# Nanobody changes at a helical face of cytochrome c biogenesis protein CcdA

The nanobody in this run covered a surface formed by two helices and their adjoining loops, where small and hydrophobic side chains lay among charged ones. The target was cytochrome c biogenesis protein CcdA, possibly just one domain of it. Each effect came from comparing predicted complexes, so structures and outcomes alike were computed, not measured.

Target sequence: MAEYIQVVTTTDSADLASKIAQTLVERRAAACVQVVGPVQSKYWWKGDIEEAEEWVCLIKARSADYDRIEAIISGAHSYDVPEILAFPVQQGSRRYLEWLEAETSG

Starting nanobody: QVQLVESGGALVQPGGSLRLSCAASGFISNAILVRWYRQAPGKEREWVAGMLVSVDYPSYEDSVKGRFTISRDDARNTVYLQMNSLKPEDTAVYYCNVYDGDDYWGQGTQVTVSS

Folding the sequences together gives this model.
């Protein structure tokens, strides 16, 4: 299991994405959250291809904090089909990973 | 430990309003999230509304958006759900939830919307 992850989540509100990012950093669940958008999303929904304008949170964190990150994100939206995906960090620059650990260690 | 007690559930006619209260034994201002869920008979418990406490940001399930408002009174350690324009499909037991790294739940209060 990787020690560090990047978690990716999307929302249809720039303001919500910003509030999620702020909460994650304040609670030290993440060291950094980048909000990227607008992006154009296309996806199947109830038999049709839908389009949406969305904002993406790129969350730099420890693997150990995933459940807390998921709880915060899910609590801010509907539970129906939240897009929350964690990707393992295979390698990172040493100083960055040290900083990441320091800012998410209690 | 946070203990939660919901109140304010009642029988109400369609189009009516209710305000639910959730009294907490600990400071809700220290929570990460405060939330409301509901469960109709024979159905799964579903999320209705939530608030990211530190940034004072509310979010709502689509079917209640514009009709329900979540709020809190930190001095009284109470979370509220103002429910307006109530519909029969809003009939359920409503549960308060507080998340601070652990989840805390109340026992629920019954809301029935019927003519």

Numbering runs sequentially along each chain rather than following an antibody scheme. Residues belong to the nanobody unless identified as the target's. Each variant was built on, and compared with, the best design so far.

## Variant 1: p.Ala31Val + p.Val55Phe

Ala31 in CDR1 had no stable contact, while Val55 in CDR2 rested against target Lys19 and Gln22. The pair was predicted to be damaging, and the starting design stayed. No reliable binding pose emerged, so there were no contacts to explain the result or separate the two changes.

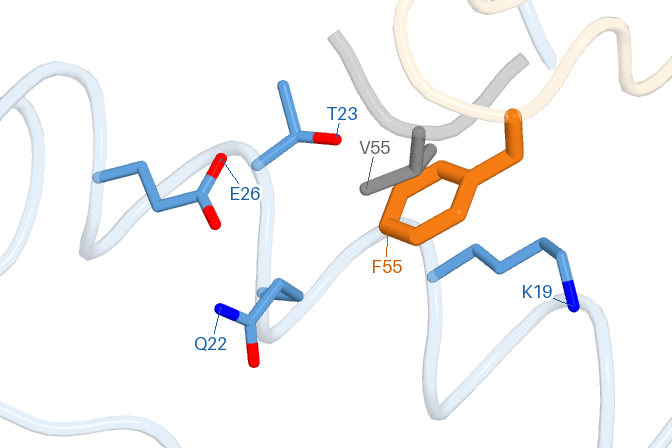
Close-up of p.Val55Phe near target Lys19, Gln22, Thr23 and Glu26, with the old side chain gray, the new one orange and target residues blue. These views use one predicted model apiece and draw its polar contacts as dashes; the discussion ignores those that don't recur across predictions.

## Variant 2: p.Ala31Val + p.Gly101Asp

Neither Ala31 nor Gly101, in CDR3, touched the target consistently. Replacing them was predicted to be advantageous, and both changes were carried forward. The Val31 backbone hydrogen-bonded to target Arg27, Asp101 lay against target Arg68 and formed a salt bridge with it, and the unchanged Asp100 gained a salt bridge to target Arg27. Pairing carboxylates with both arginines plausibly helped, although neither change was tested alone.

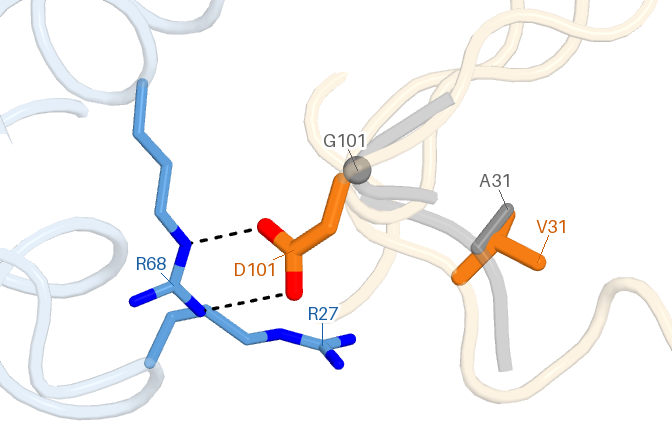
p.Ala31Val and p.Gly101Asp with target Arg27 and Arg68.

## Variant 3: p.Ile32Leu + p.Leu33Asn

In CDR1, Ile32 sat against target Arg27 and Ile72, and Leu33 covered target Gly75. These changes were predicted to be tolerated, with essentially no net effect, and were not kept. Leu32 retained both partners, while Asn33 hydrogen-bonded to the backbone of target Ile72. Arg35 also gained a hydrogen bond to the target's Ala71 backbone and contact with its Gly75. The new polar bonds may merely have offset the lost leucine packing.

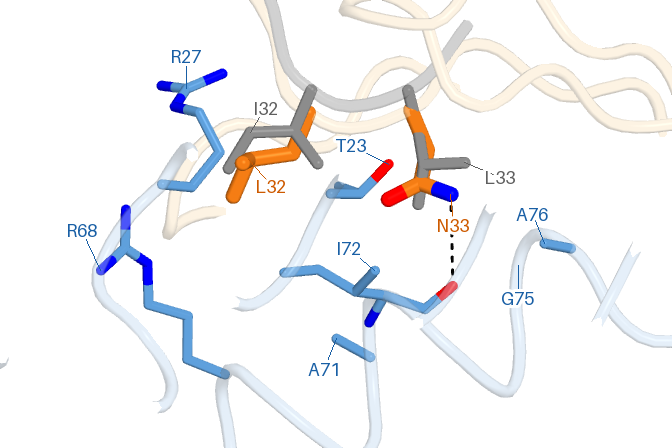
p.Ile32Leu and p.Leu33Asn among target Arg27, Ala71, Ile72 and Gly75.

## Variant 4: p.Ser54Val + p.Val55Phe

Ser54 in CDR2 hydrogen-bonded to target Glu26, and Val55 met target Lys19 and Gln22. The prediction for this pair was damaging, so it was dropped. Phe55 kept the same partners, but Val54 had no stable contact. The Val31 backbone bond also disappeared, as did the contacts of Leu52 with target Ile20 and Tyr57 with target Asp15. A branched nonpolar side chain may have suited the spot beside the glutamate poorly and shifted the loop.

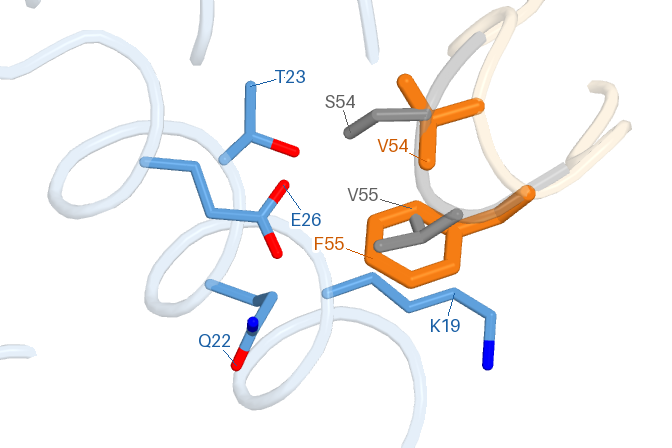
p.Ser54Val and p.Val55Phe beside target Lys19, Gln22, Thr23 and Glu26.

## Variant 5: p.Arg35Tyr + p.Tyr57Lys

Arg35 in CDR1 only grazed target Ala71 and Gly75, whereas Tyr57 in CDR2 lay across target Asp15, Leu16 and Lys19. The combination was predicted to be severely damaging and was discarded. The nanobody had no dependable pose. Lysine would have removed a broad ring surface and brought positive charge near target Lys19, though the bulk of Tyr35 could also have mattered.

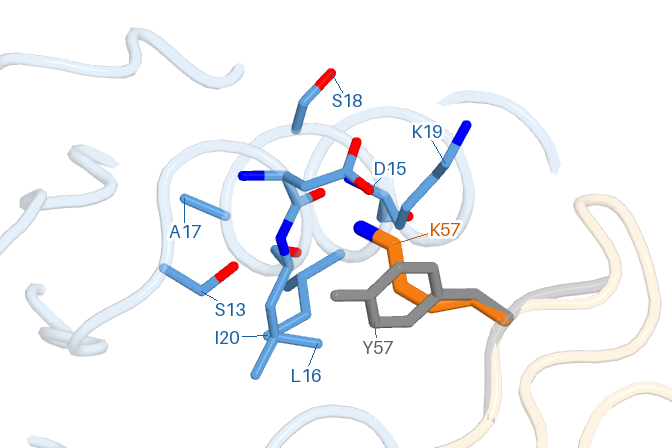
p.Tyr57Lys, laid onto the earlier design's pose, near target Asp15, Leu16 and Lys19.

## Variant 6: p.Tyr57Asp + p.Ser59Pro

Tyr57 covered target Asp15, Leu16 and Lys19, and Ser59, also in CDR2, hydrogen-bonded to the backbone of target Ala76. A strongly damaging effect was predicted, and neither change was kept. The complex could not be placed with confidence. Aspartate offers little surface for covering a leucine, and proline has no hydrogen-bond donor, so two attachments may have gone at once.

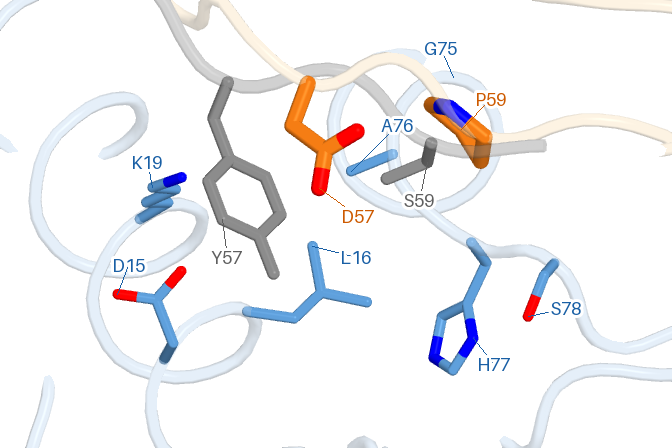
p.Tyr57Asp and p.Ser59Pro with target Asp15, Leu16, Lys19 and Ala76.

## Variant 7: p.Val55Gln + p.Tyr99Val

Val55 touched target Lys19 and Gln22, while Tyr99 in CDR3 leaned on target Ala71. Together the changes were predicted to be highly damaging, leaving the best design so far in place. With no trustworthy pose, any reason was tentative. Glutamine made one nonpolar contact polar, and valine may have been too short to reach the target's alanine.

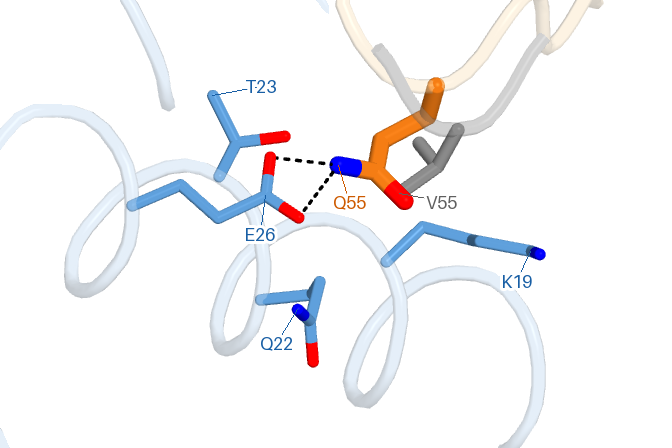
p.Val55Gln near target Lys19, Gln22, Thr23 and Glu26.

## Variant 8: p.Gly50Leu + p.Tyr57Asn

Gly50 in CDR2 just brushed target Gly75, and Tyr57 spanned target Asp15, Leu16 and Lys19. This variant was predicted to be severely damaging and was set aside. Its binding arrangement remained uncertain. Where two glycines approach each other there may be little room for a leucine, and asparagine probably could not replace the ring's packing.

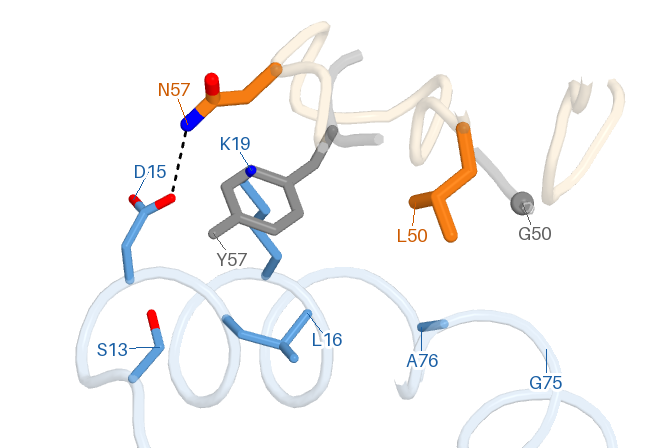
p.Gly50Leu and p.Tyr57Asn with target Leu16, Lys19, Gly75 and Ala76.

## Variant 9: p.Ser54Gly + p.Tyr57His

These changes replaced Ser54, bonded to target Glu26, and Tyr57, which rested on target Asp15, Leu16 and Lys19. They were predicted to be very damaging, and both were dropped. No convincing pose was found. Histidine kept a ring, but a smaller, more polar one that may have covered the helix less well. Glycine could also have loosened CDR2.

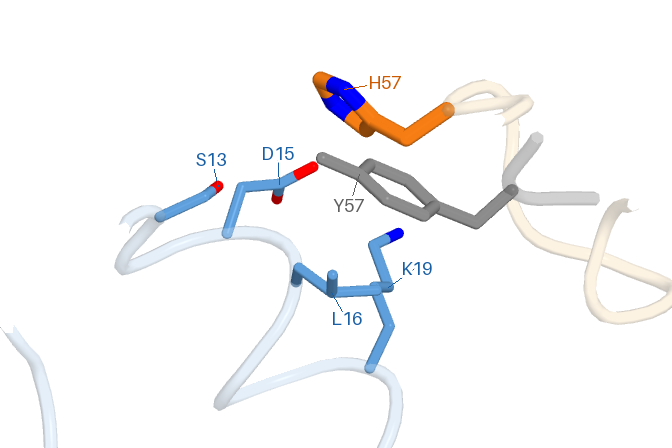
p.Tyr57His next to target Ser13, Asp15, Leu16 and Lys19.

## Variant 10: p.Gly50Leu + p.Ser59Asp

Gly50 had marginal contact with target Gly75, and Ser59 bonded to the target's Ala76 backbone. The predicted effect was heavily damaging, so the best design so far stood. The pose was again unreliable. Besides possible crowding by leucine, a charged aspartate cannot donate a hydrogen bond to a backbone carbonyl as a serine hydroxyl can.

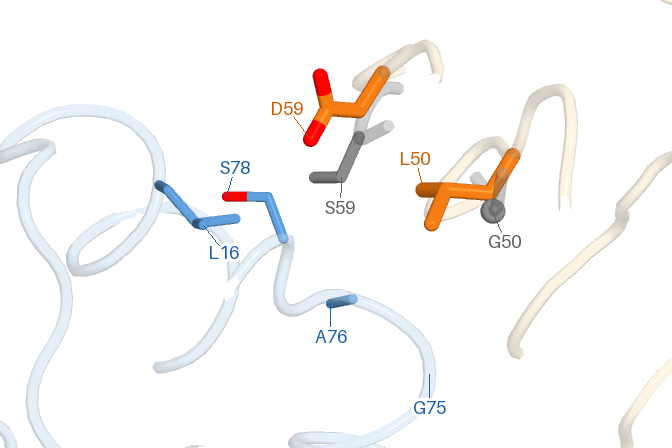
p.Gly50Leu and p.Ser59Asp near target Leu16, Gly75, Ala76 and Ser78.

## Variant 11: p.Ile32Leu + p.Gly50Arg

Ile32 contacted target Arg27 and Ile72, while Gly50 skimmed target Gly75. The pair was predicted to be severely damaging and went no further. No well-defined complex resulted. Because Leu32 had been tolerated in variant 3, the likelier cause was arginine, a long charged side chain put where there had been none.

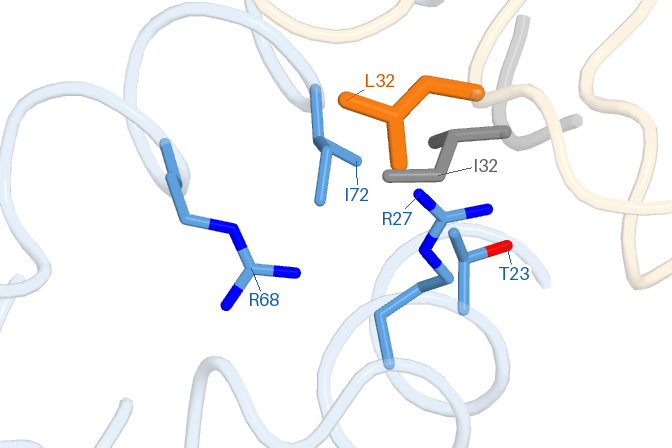
p.Ile32Leu among target Thr23, Arg27, Arg68 and Ile72.

## Variant 12: p.Ile32Leu + p.Ser54Ala

Ile32 lay against target Arg27 and Ile72, and Ser54 bonded to target Glu26. Changing both was predicted to be damaging, and neither was retained. Leu32 added target Arg68 to its partners, and Ala54 touched target Thr23 and Arg27. However, Asp100 lost its salt bridge, Asp101 its packing against target Arg68, and Leu52 its contact with target Thr23. The new packing seemingly came at the expense of the CDR3 aspartates.

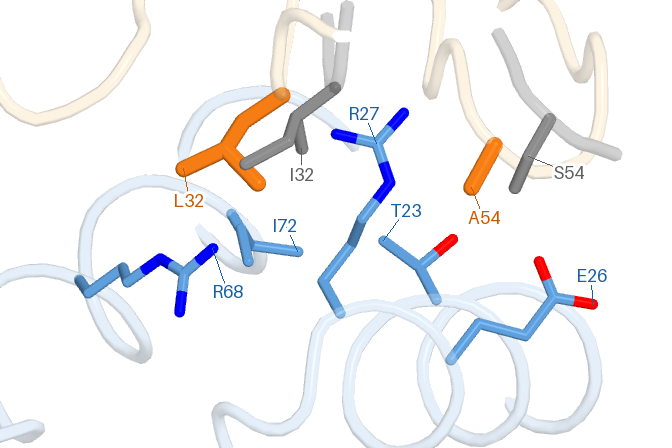
p.Ile32Leu and p.Ser54Ala with target Thr23, Glu26, Arg27, Arg68 and Ile72.

## Variant 13: p.Arg35Leu + p.Val55Phe

Arg35 made only glancing contact with target Ala71 and Gly75, and Val55 rested on target Lys19 and Gln22. This combination was predicted to be advantageous and became the best design so far.

Leu35 settled onto target Gly75, and Phe55 kept the valine's partners. Leu33 gained contact with target Ala76, and Asp101 a salt bridge to target Arg27. The hydrogen bonds from Val31 and Ser54 were lost, along with the contact between Leu52 and target Ile20. A glycine leaves a flat patch on a helix, which probably suited leucine better than a flexible, charged arginine. Phe55 had appeared in two damaging pairs, pointing toward Leu35 as the helpful change without isolating it.

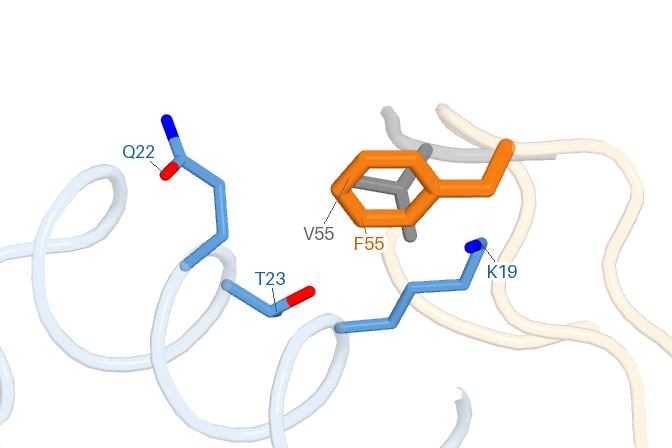
p.Val55Phe against target Lys19, Gln22 and Thr23.

## Variant 14: p.Leu52Phe + p.Asp100Glu

Leu52 in CDR2 nestled among target Lys19, Thr23 and Ala76, while Asp100 now only grazed target Arg27. The changes were predicted to be strongly damaging and were not kept. Phe52 reached target Ile20 and Ile72 as well as the previous partners, but Glu100 had no stable contact. Leu33 lost target Ala76, and Asp101 its bridge to target Arg27. The larger ring may have wedged between the helices and displaced its neighbors, though the longer acid could share responsibility.

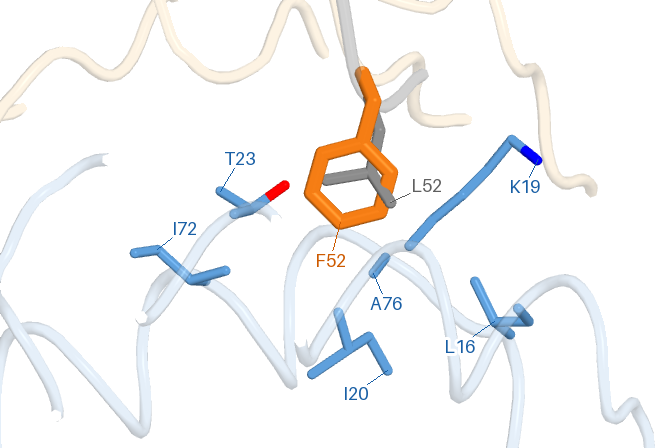
p.Leu52Phe surrounded by target Lys19, Ile20, Thr23, Ile72 and Ala76.

## Variant 15: p.Asn30Tyr + p.Ile32Gln

Asn30 in CDR1 bonded through its backbone to target Arg27, and Ile32 touched target Arg27 and Ile72. A severely damaging outcome was predicted, and the variant was dropped. It gave no credible pose. Glutamine probably matched the target's isoleucine poorly, while tyrosine might have disturbed the loop shape behind the backbone bond.

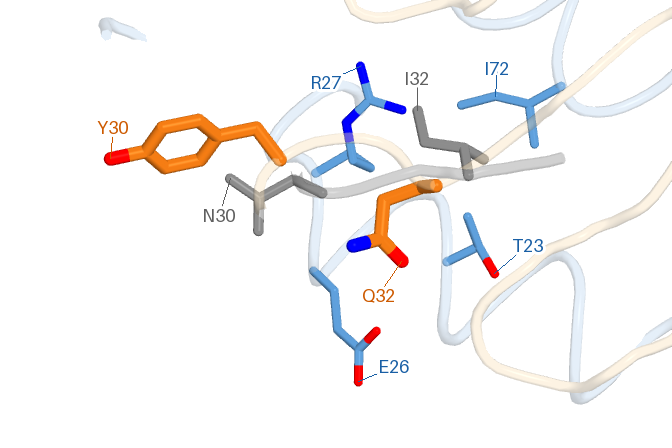
p.Asn30Tyr and p.Ile32Gln near target Thr23, Glu26, Arg27 and Ile72.

## Variant 16: p.Val34Leu + p.Ser54Glu

Val34 in CDR1 had no stable target contact, and Ser54 now only brushed target Thr23 and Glu26. The pair was predicted to be advantageous, and both changes were carried forward. Leu34 made no stable contact either, Glu54 sat near the like-charged target Glu26, and Asp101 lost its bridge to target Arg27. The contacts did not explain the gain. Leu34 might have adjusted the nanobody's internal packing, but that remained a guess.

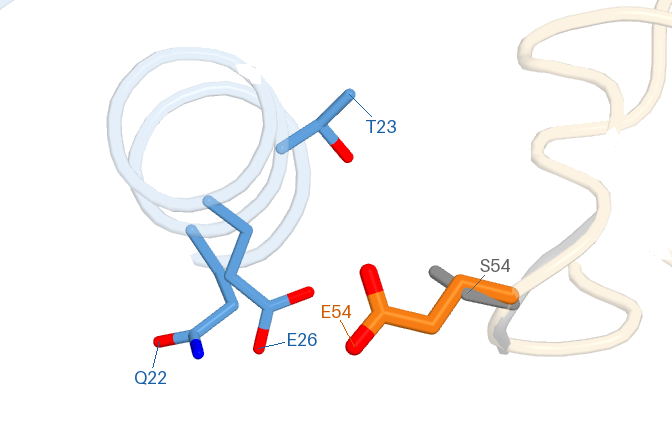
p.Ser54Glu beside target Gln22, Thr23 and Glu26.

## Variant 17: p.Leu52Val + p.Phe55Gly

Leu52 contacted target Lys19 and Ala76, and Phe55 lay on target Lys19 and Gln22. Shrinking both was predicted to be highly damaging, so neither change was kept. The pose became uncertain, plausibly because much of the nonpolar surface around the target's Lys19 had been removed.

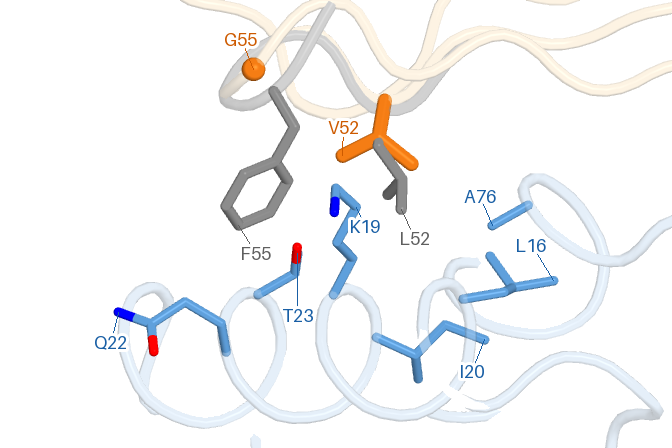
p.Leu52Val and p.Phe55Gly, laid onto the earlier design's pose, near target Lys19, Gln22, Thr23 and Ala76.

## The resulting design and what the target favors

The best overall was variant 16, carrying p.Ala31Val + p.Val34Leu + p.Arg35Leu + p.Ser54Glu + p.Val55Phe + p.Gly101Asp. It was predicted to be far better than the start, with a confidently modelled interface.

Final nanobody: QVQLVESGGALVQPGGSLRLSCAASGFISNVILLLWYRQAPGKEREWVAGMLVEFDYPSYEDSVKGRFTISRDDARNTVYLQMNSLKPEDTAVYYCNVYDDDDYWGQGTQVTVSS

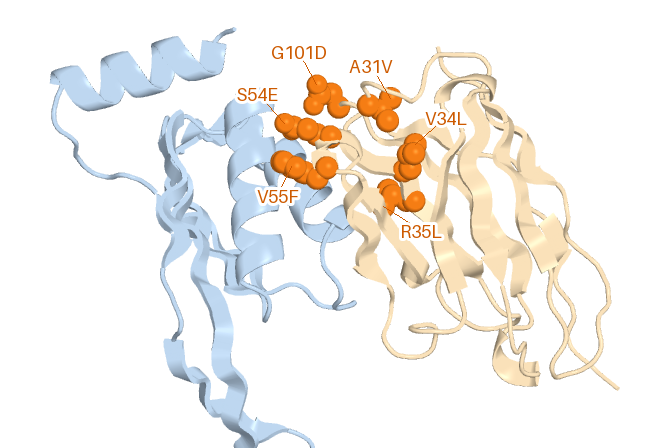
The whole final complex, with the target pale blue, the nanobody pale orange and side chains that differ from the start as orange spheres.

The predictions favored nonpolar cover for the target helix bearing Ala71, Ile72, Gly75 and Ala76, supplied by Ile32, Leu33, Leu35 and Tyr99. Framework Trp47 bonded to the target's Gly75 backbone and lay against its His77 and Ser78, while Ser59 bonded to its Ala76 backbone. On the other helix, Leu52, Phe55 and Tyr57 surrounded target Lys19, with Tyr57 also covering target Leu16. Acidic side chains suited the target's arginines: Asp100 paired with target Arg27, which also bonded to the backbones of Asn30 and Val31, and Asp101 paired with target Arg68.

Since every change came in a pair, the cautions are inferences. The predictions favored keeping Tyr57, Gly50, Ser59 and a medium-sized leucine at 52, and avoiding glutamine at 32 or 55 and glycine at 55. Extra contacts did not help when neighboring ones were lost. Glu54 near target Glu26 and framework Glu61 near target Asp80 were accommodated, but nothing showed that those like-charge approaches were themselves favorable.